# A helical minibinder against ribosomal protein uS15c

The target is the small ribosomal subunit protein uS15c from Mamiellales, or possibly one domain of it.

Target sequence: MTRPNLDDESIQMFKTGPNDTGSSSLQIALLTKRIESLTEHLLVNKKDYACQRGLRILLGQRSRLMKYLMKKDRAEYERVMDGLNLRIKSA

Starting binder, 75 residues: SSPEEEEEFRRLVTALAMNVASAMMMEGISYKEAFEKEAKYFSKEEVERVGEAVEEFGEEFEKGAKAEEEEEEEQ

The site is largely helical. The target's hydrophobic Ile35, Leu42, Leu43, Leu55 and Leu59 lie among acidic Glu36 and Glu40 and basic Lys46, Lys47, Arg53 and Arg56. The starting binder covers this surface mainly with its first and third helices. All structures and outcomes here are computed predictions, not measurements, and real binding may differ.

## Leu12Phe and Glu46Asp

With phenylalanine in place of Leu12 and aspartate in place of Glu46, predicted affinity is essentially unchanged. Neither original residue has a steady target contact, and their replacements only graze target Ile88 and Ser90, respectively. The starting design is retained.

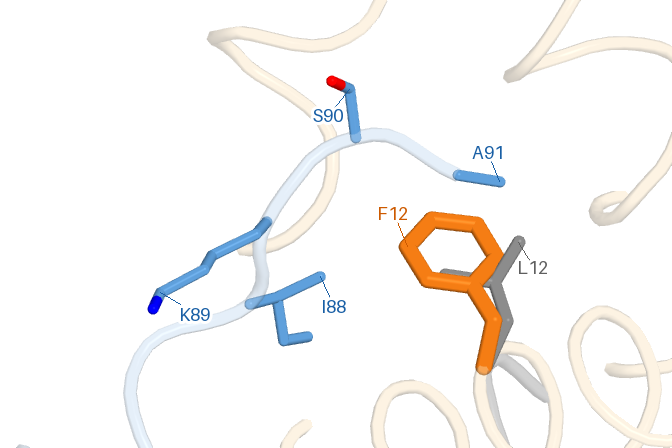
Binder Leu12 (old side chain, gray) and phenylalanine (new, orange), with target Ile88 and Ser90 (blue). The close-ups each come from a single predicted structure, whose polar contacts are dashed; some don't hold up in repeat predictions, and the text doesn't count them.

## Asn19Phe and Ser22Gln

Phenylalanine in place of Asn19 and glutamine in place of Ser22 increase predicted affinity. In helix 1, Phe19 packs against target Leu86, which asparagine only brushed, while Gln22, like serine, skims target Leu59 and Arg62. The added hydrophobic contact is a plausible cause, though neither mutation is tested alone. Both are carried forward.

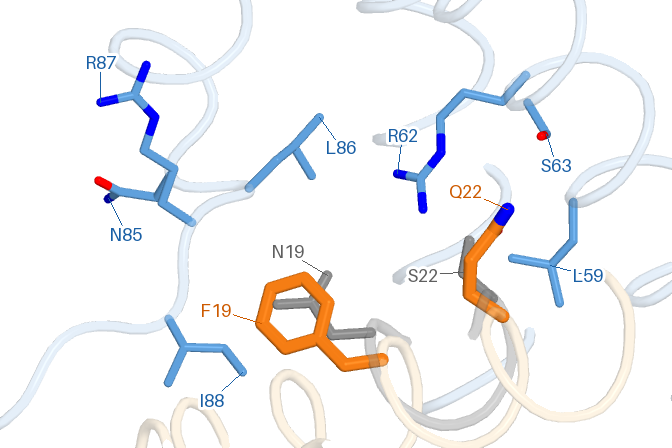
Phenylalanine and glutamine replacing binder Asn19 and Ser22, with target Leu59, Arg62 and Leu86.

## Val13Ser, Tyr41Asn and Glu68Gln

With serine in place of Val13, asparagine in place of Tyr41 and glutamine in place of Glu68, predicted affinity rises. Ser13 stays against target Leu43, and Asn41 gains a contact with target Ile88. Neutral Gln68 exchanges a salt bridge to target Arg56 for a hydrogen bond and rests against target Arg53. The contributions cannot be separated, and all three mutations are kept.

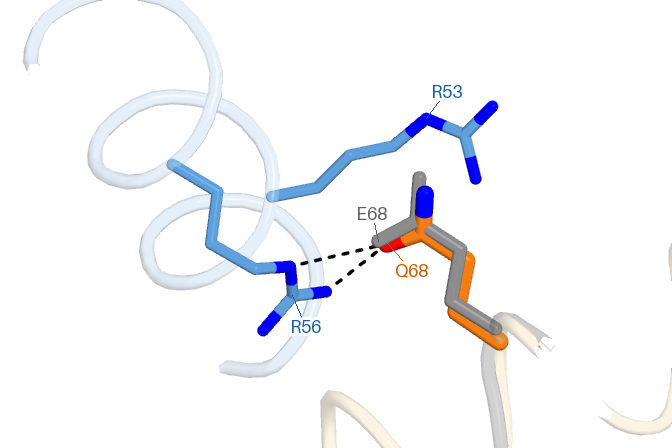
Glutamine replacing binder Glu68, with target Arg53 and Arg56.

## Arg10Leu, Phe42Tyr and Ala65Ser

The mutant with leucine in place of Arg10, tyrosine in place of Phe42 and serine in place of Ala65 is less likely to bind, by the model. Leu10 lacks arginine's complementary charge and hardly reaches target Glu40. Binder loop residue 42 loses target Ile88, as do binder Phe19 and Asn41. A hydrogen bond from Ser65 to target Arg56 apparently cannot compensate.

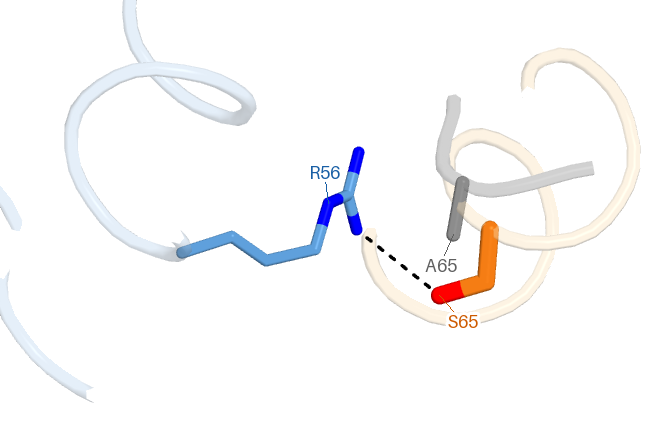
Serine replacing binder Ala65, with target Arg56.

## Phe19Pro, Gln22Leu and Phe61Leu

With proline in place of Phe19, leucine in place of Gln22 and leucine in place of Phe61, predicted affinity falls. Pro19 gives up target Leu86 and Ile88 and may distort helix 1. Leu22 cannot form the hydrogen bond that glutamine now makes to target Arg62. Leu61 keeps target Gln52 but loses Leu55 and Arg56, which the larger ring covered.

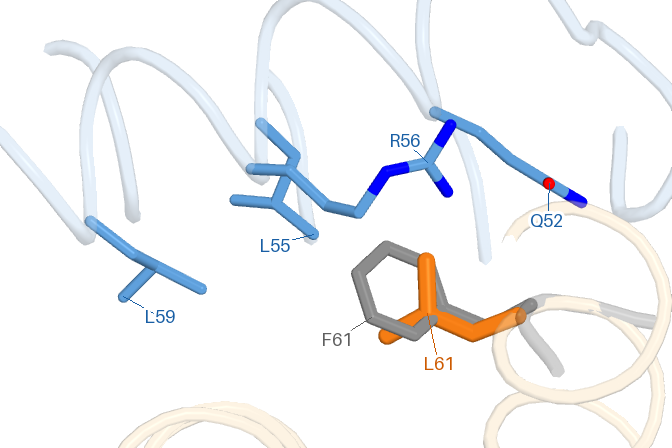
Leucine replacing binder Phe61, with target Gln52, Leu55 and Arg56.

## Ala21Phe, Phe61Glu and Gly64Tyr

Phenylalanine in place of Ala21, glutamate in place of Phe61 and tyrosine in place of Gly64 decrease predicted affinity sharply. Phe21 gains packing against target Leu55 and Leu59, and Tyr64 against target Tyr49 and Arg53. However, Glu61 loses the ring's packing, and binder Met25 and Gln68 lose their hold on target Arg56. A carboxylate probably suits this partly hydrophobic patch poorly.

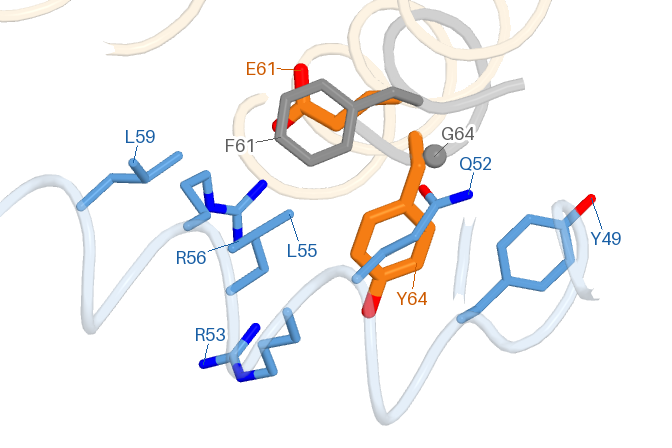
Glutamate and tyrosine replacing binder Phe61 and Gly64, with target Tyr49, Leu55 and Arg56.

## Met18Asn, Gln22Phe and Gly64Trp

With asparagine in place of Met18, phenylalanine in place of Gln22 and tryptophan in place of Gly64, predicted affinity falls steeply. Polar Asn18 hydrogen-bonds to target Thr39 but loses target Ile35. Phe22 trades the bond to target Arg62 for packing against target Met66, Met81 and Leu86, and Trp64 leans on target Tyr49. The new contacts seem not to repay those lost.

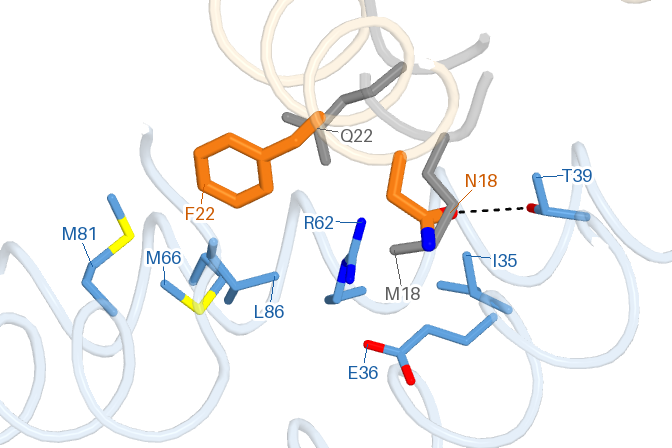
Asparagine and phenylalanine replacing binder Met18 and Gln22, with target Ile35, Thr39, Arg62 and Met66.

## Tyr31Gly, Lys37Gln and Glu59Lys

Glycine in place of Tyr31, glutamine in place of Lys37 and lysine in place of Glu59 make the design more likely to bind, by the model. None of these positions in helices 2 and 3 steadily touches the target before or after, so contacts do not explain the gain. This mutant becomes the best design so far.

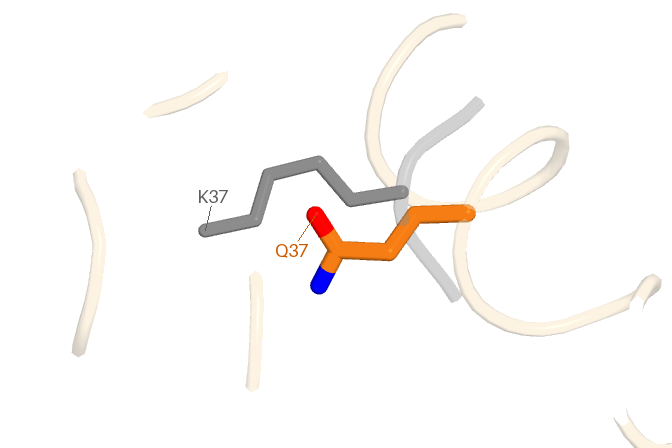
Glutamine replacing binder Lys37, with no target residue near enough to draw.

## Met25Tyr, Ala39Ser and Ala65Val

With tyrosine in place of Met25, serine in place of Ala39 and valine in place of Ala65, predicted affinity decreases. Tyr25 keeps target Leu59 but shifts from target Arg56 to Gly60. Val65 still meets target Arg56, and position 39 remains off the interface. A rigid ring may fit less well than flexible methionine.

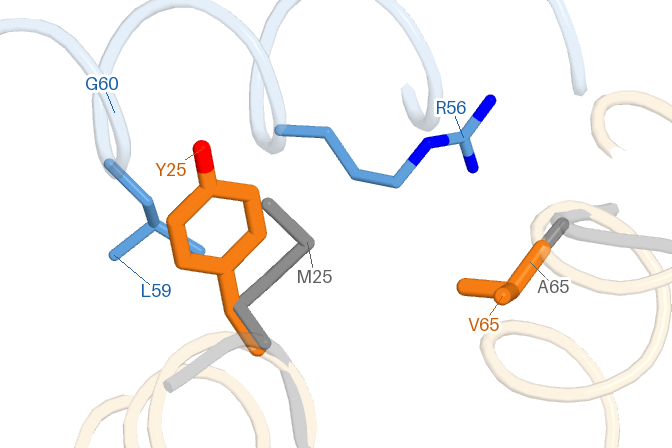
Tyrosine and valine replacing binder Met25 and Ala65, with target Arg56, Leu59 and Gly60.

## Ala21Val, Ala53Ile and Val54Ile

Valine in place of Ala21, with isoleucine in place of both Ala53 and Val54, leaves the mutant less likely to bind, by the model. Val21 packs more closely against target Leu59, while both isoleucines only brush target Leu43, as their predecessors did. These contacts offer no clear explanation.

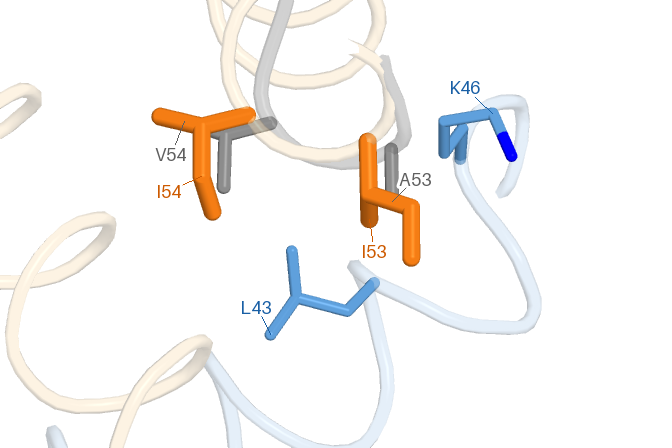
Isoleucines replacing binder Ala53 and Val54, with target Leu43 and Lys46.

## Ala17Gly and Met26Leu

With glycine in place of Ala17 and leucine in place of Met26, predicted affinity holds about level. Gly17 loses alanine's contact with target Leu43, while Leu26 preserves the contact with target Ser63. The pair seems tolerated but is not kept.

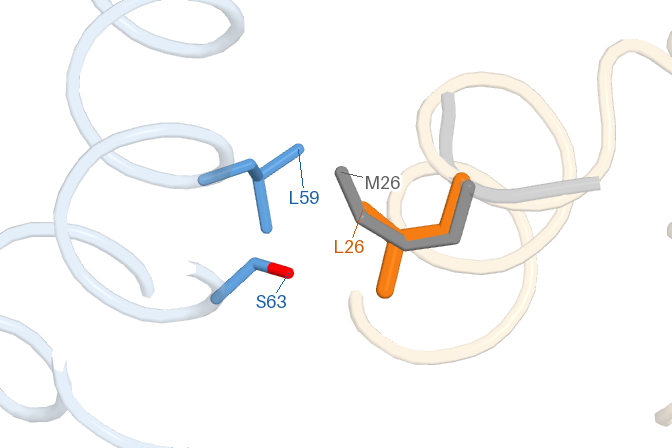
Leucine replacing binder Met26, with target Leu59 and Ser63.

## Arg11Tyr, Asn41Tyr and Ala53Leu

Tyrosine in place of both Arg11 and Asn41, with leucine in place of Ala53, scarcely changes predicted affinity. Tyr11 reaches target Arg3, Leu53 settles against target Leu43, and residue 41 moves from target Ile88 to Arg87. The extra contacts bring no evident benefit, and the best design so far stands.

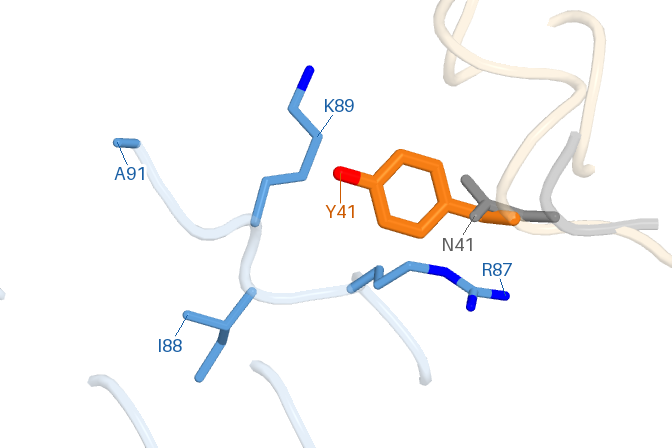
Tyrosine replacing binder Asn41, with target Arg87 and Ile88.

## Ser13Asp, Glu60Lys and Gln68Val

The mutant with aspartate in place of Ser13, lysine in place of Glu60 and valine in place of Gln68 is far less likely to bind, by the model. It cannot be placed reliably on the target, so only the former contacts offer clues. Glu60 lay against target Lys46 and Lys47 and hydrogen-bonded to target Tyr49 and Gln52, so lysine could face charge repulsion. Val68 cannot reproduce glutamine's hydrogen bond to target Arg56, and Asp13 would bring charge near target Leu43.

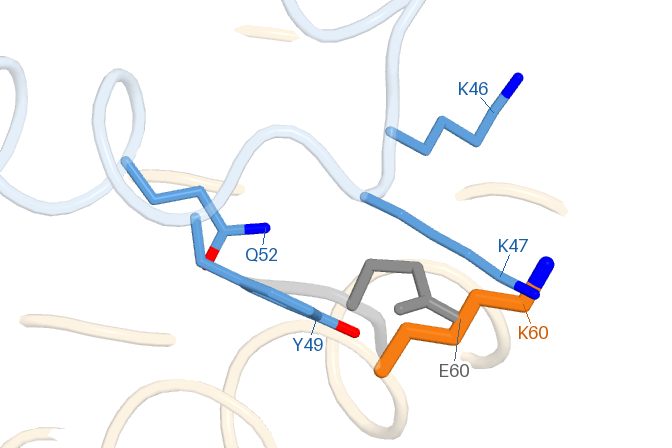
Lysine replacing binder Glu60, laid onto the earlier design's pose, with target Lys46, Lys47, Tyr49 and Gln52.

## Arg11Glu, Met18Lys and Gly64Glu

With glutamate in place of both Arg11 and Gly64, and lysine in place of Met18, predicted affinity decreases greatly. Lys18 forms a salt bridge with target Glu36 but abandons target Ile35 and Thr39. Glu64 presses against target Tyr49 and Gln52, while binder Glu60 loses its contact with target Lys47 and its backbone hydrogen bond to Gln52. Position 11 makes no steady contact. Lost hydrophobic packing and crowding along helix 3 may both contribute.

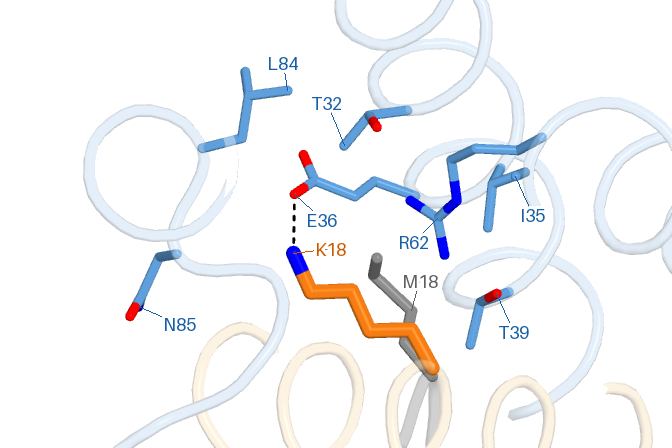
Lysine replacing binder Met18, with target Ile35, Glu36 and Thr39.

## Gln22Thr, Met25Lys and Val54Met

With threonine in place of Gln22, lysine in place of Met25 and methionine in place of Val54, predicted affinity falls sharply. The modelled complex is too uncertain to assign contacts. Threonine may be too short to reach target Arg62, and lysine would put positive charge where methionine lay against target Arg56 and Leu59. Val54 only grazed target Leu43.

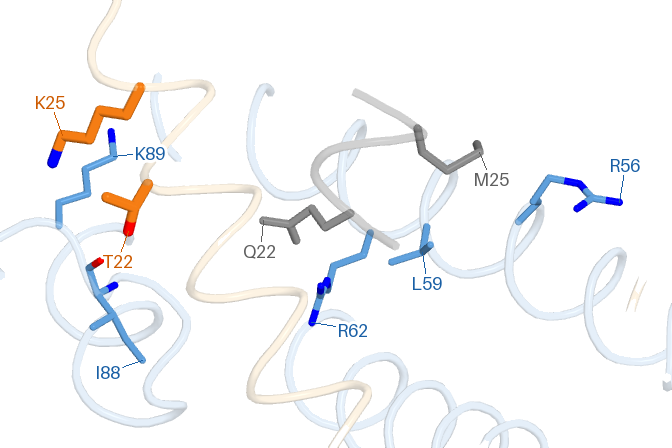
Threonine and lysine replacing binder Gln22 and Met25, laid onto the earlier design's pose, with target Arg56, Leu59 and Arg62.

## Thr14Ile, Met18Phe and Lys63Trp

Isoleucine in place of Thr14, phenylalanine in place of Met18 and tryptophan in place of Lys63 make binding much less likely, by the model. Ile14 exchanges target Glu36 and Thr39 for Leu43. Phe18 adds target Thr32 and Leu86 but also loses Thr39, and Trp63 rests on target Tyr49. Shape, and not hydrophobicity alone, appears to matter along helix 1.

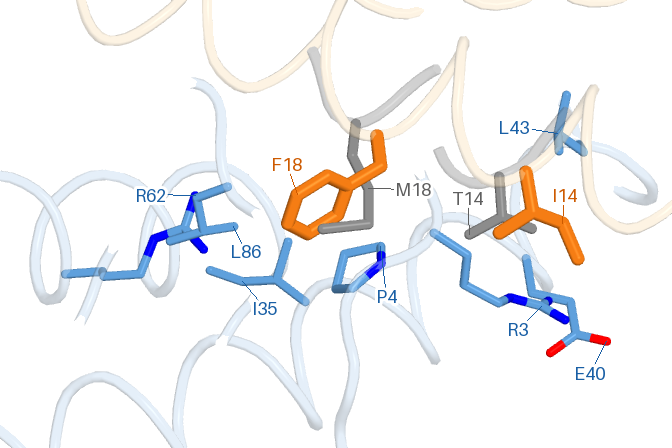
Isoleucine and phenylalanine replacing binder Thr14 and Met18, with target Ile35, Glu40, Leu43 and Leu86.

## The final design

The best design overall is the mutant that introduces Gly31, Gln37 and Lys59, inheriting Ser13, Phe19, Gln22, Asn41 and Gln68. Its interface is confidently modelled, and its predicted affinity is far above that of the starting design.

Final sequence: SSPEEEEEFRRLSTALAMFVAQAMMMEGISGKEAFEQEAKNFSKEEVERVGEAVEEFGKEFEKGAKAQEEEEEEQ

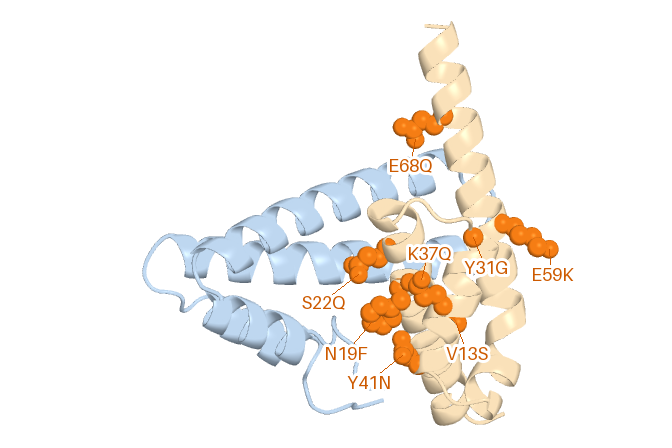
The final complex, with the target pale blue, the binder pale orange and side chains that differ from the start as orange spheres.

## What the target wants from a binder

Because the mutations come in groups, preferences at single positions are inferences. On helix 1, the predictions favor flexible, nonpolar side chains at two positions: Met18 against target Ile35, Glu36 and Thr39, and Met25 against target Arg56 and Leu59. They also favor aromatic Phe19 on target Leu86 and Ile88, small Thr14 beside target Thr39, and polar partners for target Glu40 and Arg62, supplied by binder Arg10 and Gln22.

On helix 3, the favored design sets aromatic Phe57, which is never varied, against target Leu42 and Leu43, and Phe61 against target Leu55 and Arg56. The binder's acidic Glu56 and Glu60 face the target's lysine loop, and its Gln68 hydrogen-bonds to target Arg56.

The predictions disfavor mutants that put lysine at binder position 18, 25 or 60, otherwise replace Met18 or Met25, remove the Phe61 ring, or give Gly64 a large or charged side chain. Added bulk often creates new contacts without raising predicted affinity, particularly when established contacts are lost in exchange.